# Shaping a minibinder against GabR

An arginine projects from a helix of GabR, an HTH-type transcriptional regulatory protein from Anaerococcus, and the starting design surrounds it with acidic side chains. That design is an 82-residue minibinder. Every structure and outcome here is computed rather than measured, so all that follows about binding is prediction.

Target sequence: MDILINAQSEDPIYIQIKNQIIKAIIEGSLKNNEQLPSLRGLAKELKVSILTVNRAYTELESEGFIVGVQGSGFFVGDTQSLIVKEQYIREIENLFSQAVNLANISNLNLKDLKQLLEMIYKIEIND

Starting binder: PKKPTKEELLEIFREVLDDIDEALGDLDEEAFDKNFDNYIQAMFKEFYKKYPDIEEDDENVYEAFEEAFEEAEERRARRRAQ

Modelled complex:
């Protein structure tokens, strides 16, 4: 797992760790039931406090992205696909809202937007 | 409860880490790591419930825990060297 700490970022280090793990889960490079590094192992690798890693993992667990299994460590959680899907849906909704605002400015109606979306979908998915 | 001093935090964390070492000290390094994470996470969940006025980025908490942790790691390393 490739986590990069940017000391110049305005985000606290635990947020940087958390966000990169979430991104890996969303993108599929961390798979369902995949084991995460131990607190001690990751803290040593990143040269950060164990508490920083623990805070990131605790928040990830409370948000449903990972699960602690006693005696075995931390794993990408079973409900992960539902939570990840909801986050994707929220981002898609945000992008659609932005597109609708631009459509209003450009005098494009719903039919025009549906045609644009259909064209984009065909390009991105490939037959 | 009243916010503990750095010295009080150090004693709190020493006691917790001693308890963890007693429970897990006979495990090999890999098994220790797997169980240690769960104990640490559980301990801090209870800690912040008990002391809700302590911020999660409190410098005294970090410094006290790091000191207690280094002490515990040193003791464990000496035991494994036997």
């Amino acid at each position: 797992m490739d986590i990069l700490i940017n000391a110049q970022s305005e985000d606290p280090i635990y947020i940087q760790i958390k966000n990169q793990i979430i991104k890996a889960i969303i993108e599929g490079s961390l798979k369902n039931n995949e084991q995460l590094p131990s607190l001690r192992g990751l803290a040593k690798e990143l040269k950060v406090s164990i508490l920083t890693v623990n805070r990131a993992y605790t928040e990830l667990e409370s948000e449903g992205f990972i699960v602690g299994v006693q005696g075995s460590g931390f794993f990408v959680g079973d409900t992960q696909s539902l939570i990840v899907k909801e986050q994707y849906i929220r981002e898609i909704e945000n992008l659609f809202s932005q597109a609708v605002n631009l459509a209003n400015i450009s005098n494009l109606n719903l039919k025009d937007l549906k045609q644009l979306l259909e064209m984009i979908y065909k390009i991105e998915i490939n037959d | 409860p009243k916010k503990p001093t750095k010295e009080e935090l150090l004693e709190i964390f020493r006691e917790v880490l001693d308890d963890i070492d007693e429970a897990l000290g006979d495990l090999d390094e890999e098994a220790f790591d797997k169980n240690f994470d769960n104990y640490i996470q559980a301990m801090f969940k209870e800690f912040y419930k008990k002391y809700p006025d302590i911020e999660e980025d409190d410098e005294n908490v970090y410094e006290a825990f790091e000191e207690a942790f280094e002490e515990a790691e040193e003791r464990r390393a000496r035991r494994r060297a036997q």

The arginine is the target's Arg40. Nearby lie its nonpolar Leu39, Ile50 and Leu51, and a loop holding Gln70 and Gly71. The binder meets this surface mainly with its second and third helices. Each variant is built on, and compared with, the best design so far, called the working design.

## Along the second helix

I40V shortens the binder's Ile40, which rests against the target's Leu39. Predicted affinity decreases. Valine still reaches Leu39, but with one carbon fewer it probably fills the space less well.

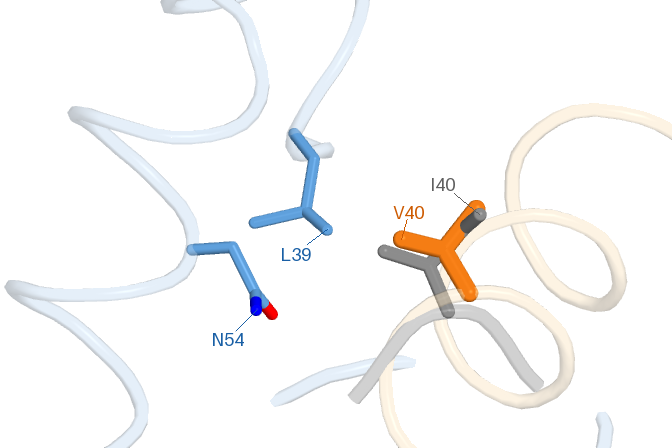
I40V beside the target's Leu39 and Asn54, with the old side chain in gray, the new one in orange and target residues in blue. Only one of the repeated predictions is pictured each time, with dashes for its possible hydrogen bonds; the text counts only contacts that most of the models share.

N35W+F44M replaces the binder's Asn35, which touches the target's Gly71, and Phe44, which lies on the target's Leu51. The pair improves predicted affinity and enters the working design. Trp35 covers both Gln70 and Gly71, while Met44 stays on Leu51. The binder's Tyr62 gains contact with the target's Thr52, and its Glu66 hydrogen-bonds to the Ile50 backbone, though its Lys45 loses a salt bridge to the target's Glu61. Broader loop coverage may help, but neither swap can be credited alone.

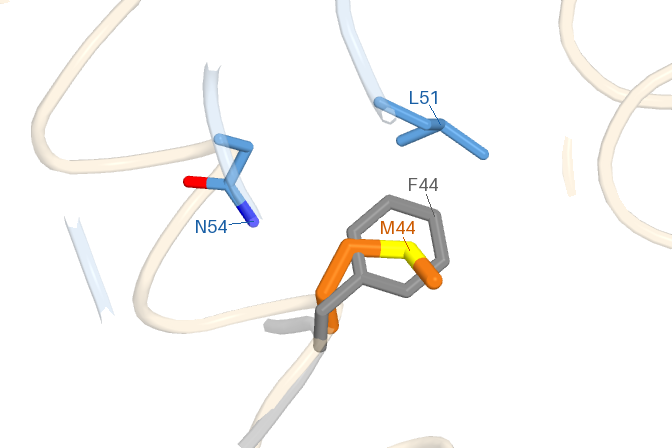
F44M beside the target's Leu51 and Asn54.

N38W replaces the binder's Asn38, which touches the target's Gln70 and hydrogen-bonds to the Gly71 backbone. The prediction shows no real departure from the working design, and Asn38 stays. Tryptophan keeps the Gln70 contact without the hydrogen bond, so its larger surface may offset that loss.

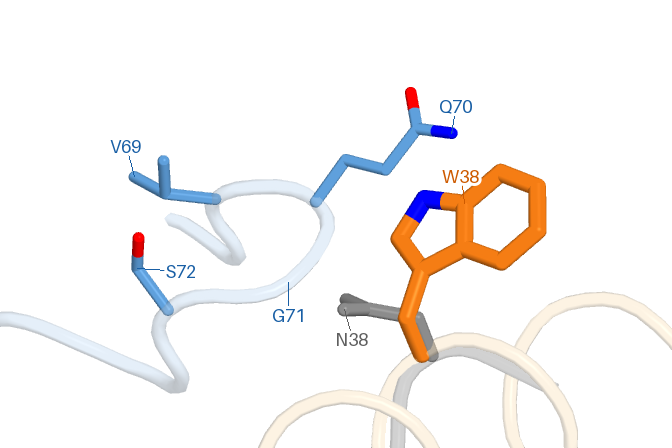
N38W beside the target's Val69, Gln70, Gly71 and Ser72.

I40Q puts a polar side chain in place of the binder's Ile40, here nestled against the target's Leu39 and Asn54. The outcome is a large loss of predicted binding. Glutamine only grazes those two and Leu51. The binder's Gln41 gives up its hydrogen bond to Glu61 for one to Asn54, and other contacts shift. Together with valine, this suggests that the spot needs a snug nonpolar fit.

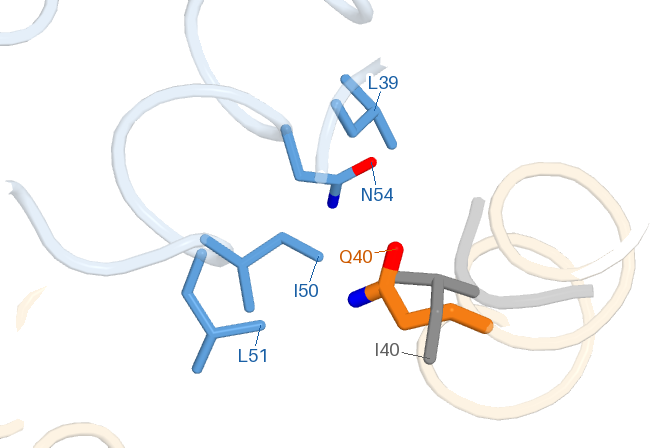
I40Q among the target's Leu39, Ile50, Leu51 and Asn54.

## Around the arginine and the helix beside it

F36Y adds a hydroxyl to the binder's Phe36, which sits against the target's Arg40 and Ile50. It is predicted to preserve affinity and is not kept. Tyrosine touches the same residues, so the hydroxyl apparently adds little, and the binder's Asp33 slips off the target's Ser38.

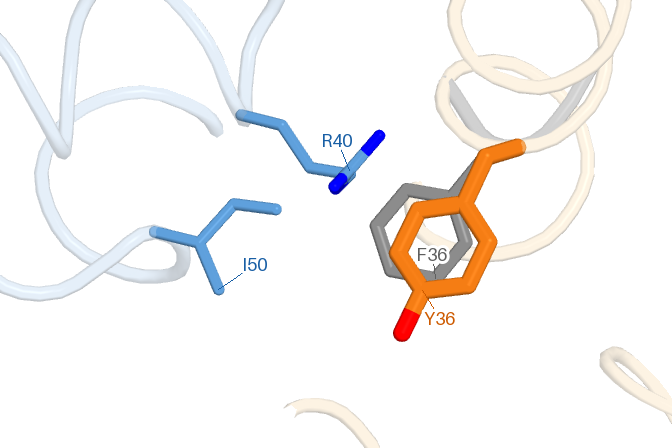
F36Y with the target's Arg40 and Ile50.

E56Q+V61I changes the binder's Glu56, which forms a salt bridge with the target's Arg55 but lies near the like-charged Glu59, and its Val61, which just brushes Leu51. The modelled interaction matches that of the working design, so neither swap is adopted. Gln56 hydrogen-bonds to Arg55, and Ile61 still hardly reaches Leu51. Giving up both an attraction and a repulsion may even out.

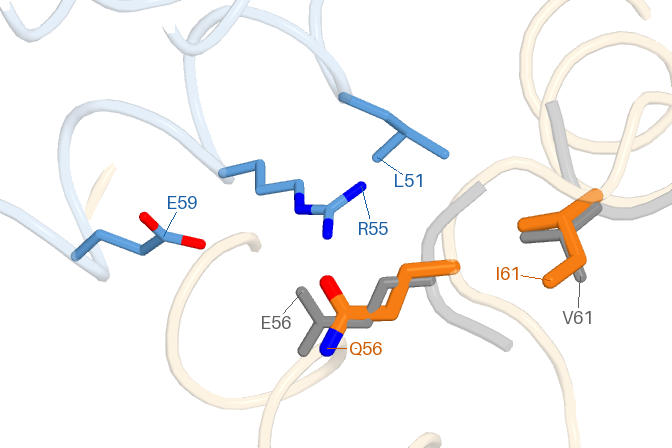
E56Q+V61I with the target's Leu51, Arg55 and Glu59.

F32M replaces the binder's Phe32, whose ring lies against the target's Arg40. Computed affinity decreases. Methionine makes no lasting target contact, and the binder's Glu66 loses its backbone hydrogen bond, although the Lys45 salt bridge returns. A flat ring probably suits arginine better than a flexible chain does.

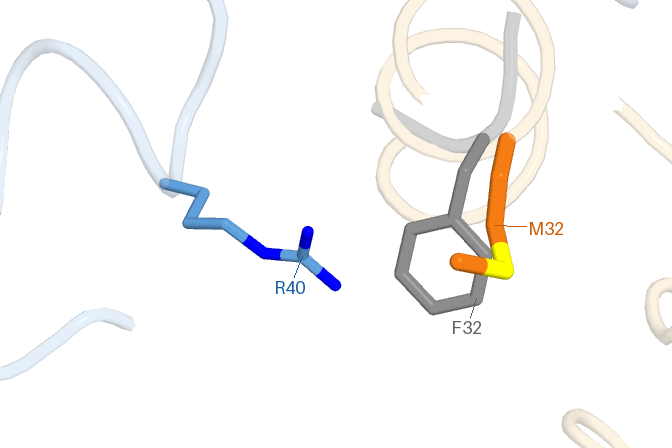
F32M beside the target's Arg40.

F36W enlarges the binder's Phe36, still in contact with the target's Arg40 and Ile50. It improves predicted affinity and joins the working design. In this model tryptophan touches only Ile50. The binder's Lys45 regains its salt bridge, while its Glu29, Asp33 and Asp37 lose contacts with the target's Arg40, Ser38 and Phe74, respectively. The larger ring may cover Ile50 better than phenylalanine or tyrosine, but the contacts alone do not explain the gain.

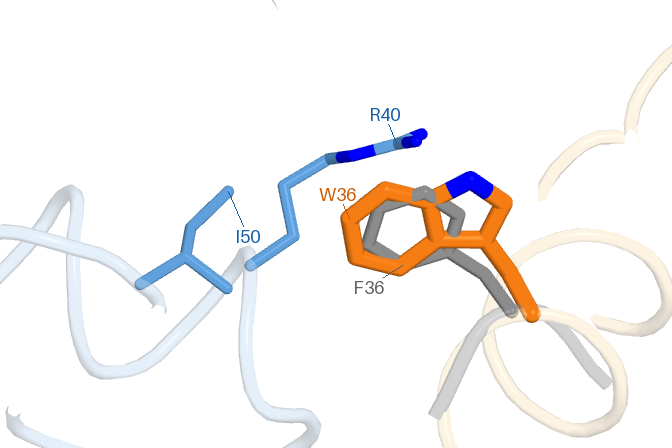
F36W with the target's Arg40 and Ile50.

## The Leu39 backbone and the third helix

D37I replaces the binder's Asp37, which touches the target's Ser38 and Leu39 and hydrogen-bonds to the Leu39 backbone. Predicted affinity declines steeply. The variant cannot be placed reliably on the target, so its contacts are unknown. Isoleucine cannot accept a hydrogen bond, which is a likely cause.

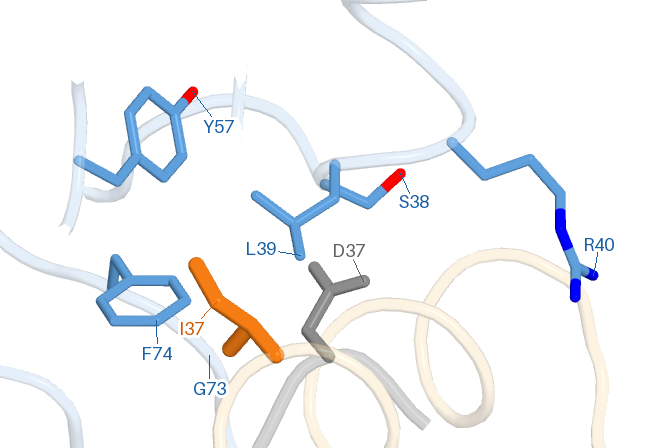
D37I laid onto the earlier design's pose, near the target's Ser38, Leu39, Arg40 and Phe74.

F69Y adds a hydroxyl to the binder's Phe69, a neighbor of the target's Ile50. The outcome is no real change in predicted binding, and Phe69 stays. Tyrosine reaches Arg40 as well, and the binder's Glu29 and Asp37 recover their lost contacts, evidently to little effect.

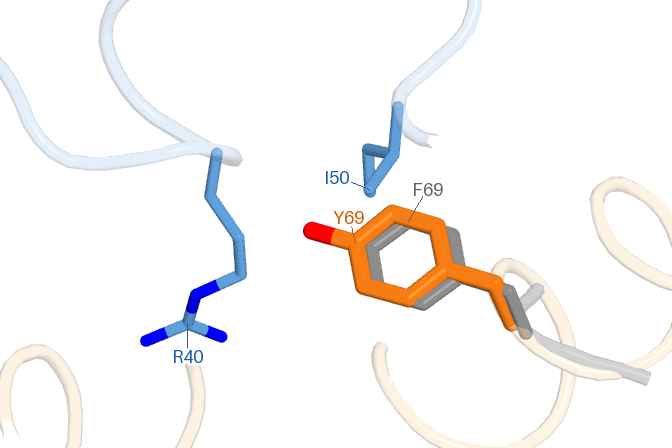
F69Y with the target's Arg40 and Ile50.

D37F puts an aromatic ring where the binder's Asp37 meets the target's Ser38 and bonds to the Leu39 backbone. It is predicted to reduce affinity sharply. Again, no trustworthy binding arrangement emerges. Both nonpolar replacements remove the hydrogen bond and add bulk, suggesting that this position needs a small polar acceptor.

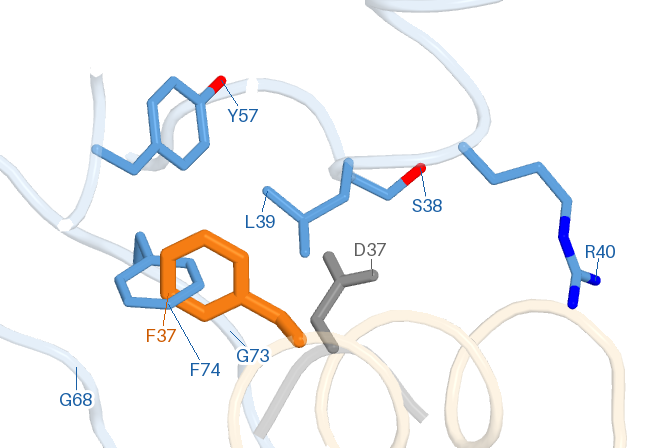
D37F laid onto the earlier design's pose, near the target's Ser38, Leu39, Tyr57 and Phe74.

V61A trims the binder's Val61, which only skims the target's Leu51. The modelled interaction is far weaker. Alanine skims Leu51 too, so target contacts do not account for the drop. Since isoleucine was tolerated alongside E56Q, bulk here may support the binder's own helix packing.

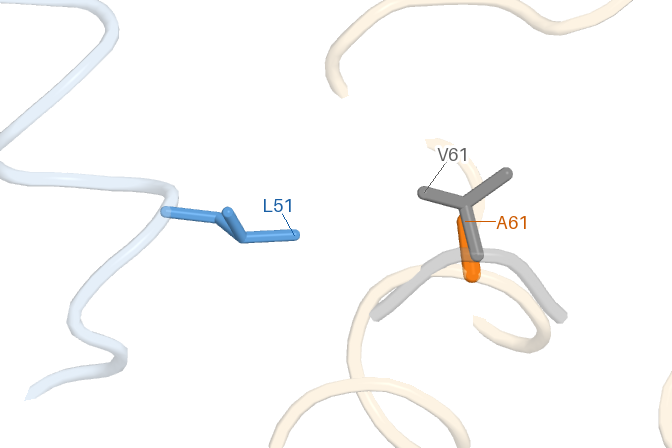
V61A near the target's Leu51.

## The glycine loop and the Ile50–Leu51 patch

K34G removes the side chain of the binder's Lys34, which leans on the target's Ser72. Predicted affinity increases, and the swap is carried forward. Gly34 lightly touches Gly71, Ser72 and Gly73, and the binder's Asp33 returns to Ser38. Glycine usually costs a helix some stability, but here it may let the binder settle more comfortably against the loop.

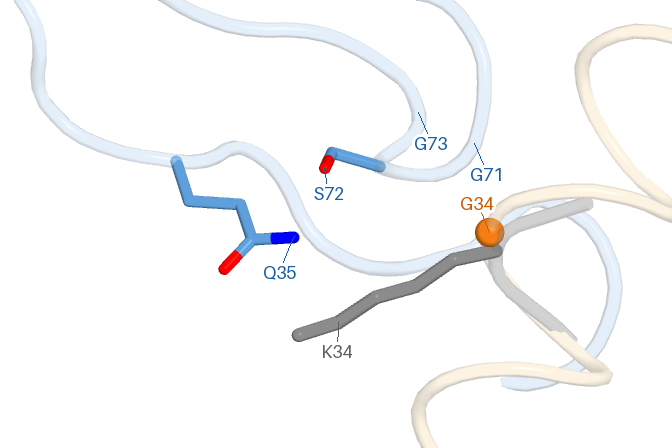
K34G beside the target's Gly71, Ser72 and Gly73.

F65L shrinks the binder's Phe65, which spans the target's Ile50 and Leu51. This greatly weakens predicted affinity. Leucine holds Leu51 but loses Ile50, so being nonpolar seems insufficient without the ring's reach.

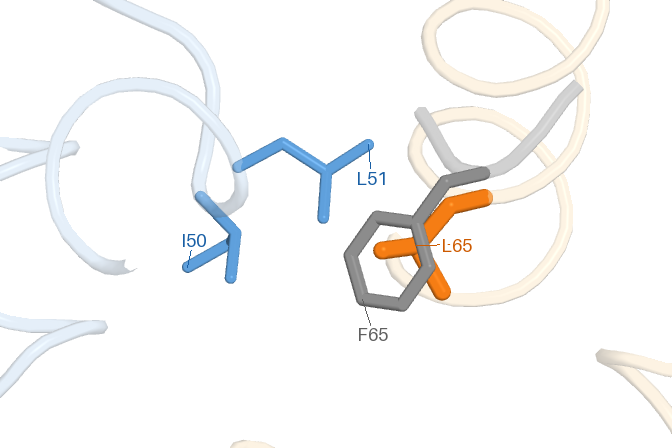
F65L with the target's Ile50 and Leu51.

## Polar contacts and a ring near Ile50

N38W+E56Q combines swaps at the binder's Asn38, which touches the target's Gln70 and bonds to the Gly71 backbone, and Glu56, the salt-bridge partner of Arg55. Predicted affinity stays level, and the pair is set aside. As before, Trp38 keeps only Gln70, and Gln56 hydrogen-bonds to Arg55. Neither original polar interaction appears essential.

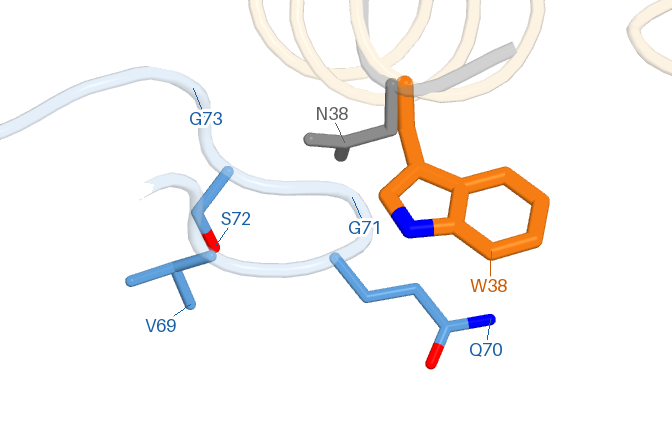
N38W beside the target's Gln70, Gly71 and neighboring residues.

E56K reverses the charge of the binder's Glu56, which sits by the target's Arg55 and Glu59. The outcome is essentially unchanged predicted binding, so Glu56 remains. Lysine still lies against Arg55, without the salt bridge or the repulsion from Glu59. With opposite target charges so close, the binder's charge here may matter little.

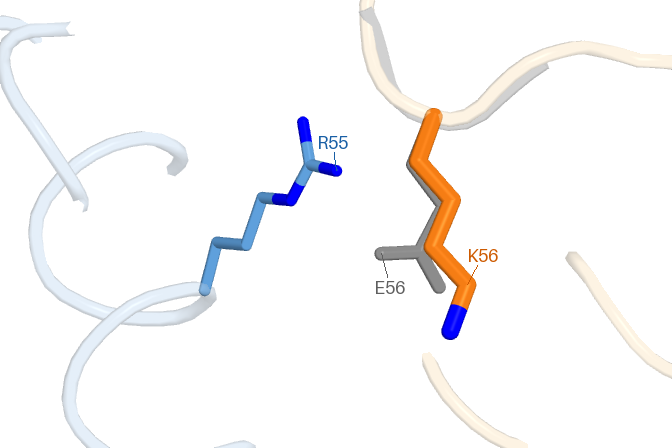
E56K beside the target's Arg55.

F69Y returns, now with Gly34 present, at the binder's Phe69 next to the target's Ile50. It is predicted to preserve affinity and is not adopted. Tyrosine again adds contact with Arg40, which suggests that either ring serves equally well.

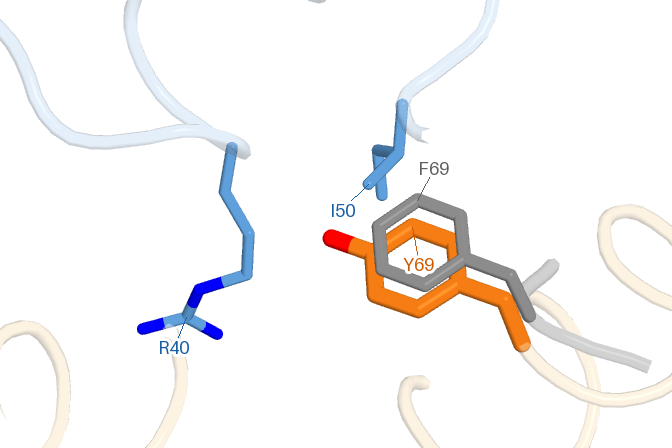
F69Y beside the target's Arg40 and Ile50, in the design carrying Gly34.

## What GabR wants from a binder

The best design carries K34G+N35W+F36W+F44M and is predicted to bind far better than the start, with a confidently modelled interface.

Final binder: PKKPTKEELLEIFREVLDDIDEALGDLDEEAFDGWWDNYIQAMMKEFYKKYPDIEEDDENVYEAFEEAFEEAEERRARRRAQ

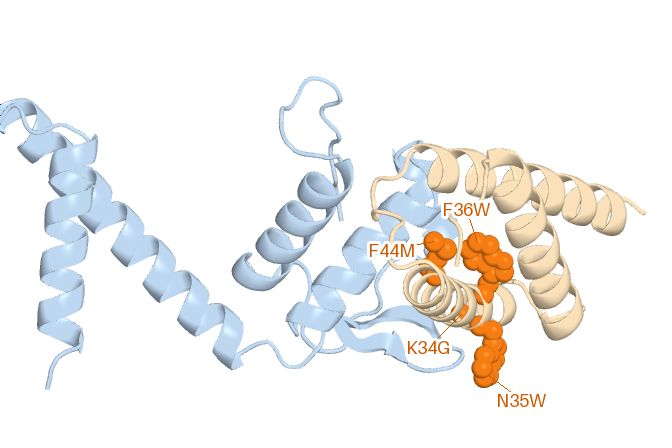
The final complex, with the target in pale blue, the binder in pale orange and side chains that differ from the start as orange spheres.

The predictions favor a polar anchor among well-fitted nonpolar side chains. The binder's Asp37 bonds to the target's Leu39 backbone, and its Ile40 fits against that leucine. Aromatic rings do best around the target's Arg40, Ile50 and Leu51: the binder's Phe32 on the arginine, Phe65 across the two nonpolar residues, and Trp36, which touches both Arg40 and Ile50 in the final model.

Beside the target's glycine loop, the predictions favor glycine over lysine at binder position 34. Trp35 and Met44 are supported only as a pair. Binder positions 38, 56 and 69 tolerate the alternatives tried, while the polar contacts of Asp33, Gln41, Lys45 and Glu73 are present but never directly tested.

The changes to avoid, according to these models, are nonpolar bulk at binder position 37, a shorter or polar side chain at 40, loss of the ring at 32 or 65, and trimming Val61 to alanine, even though it hardly touches the target.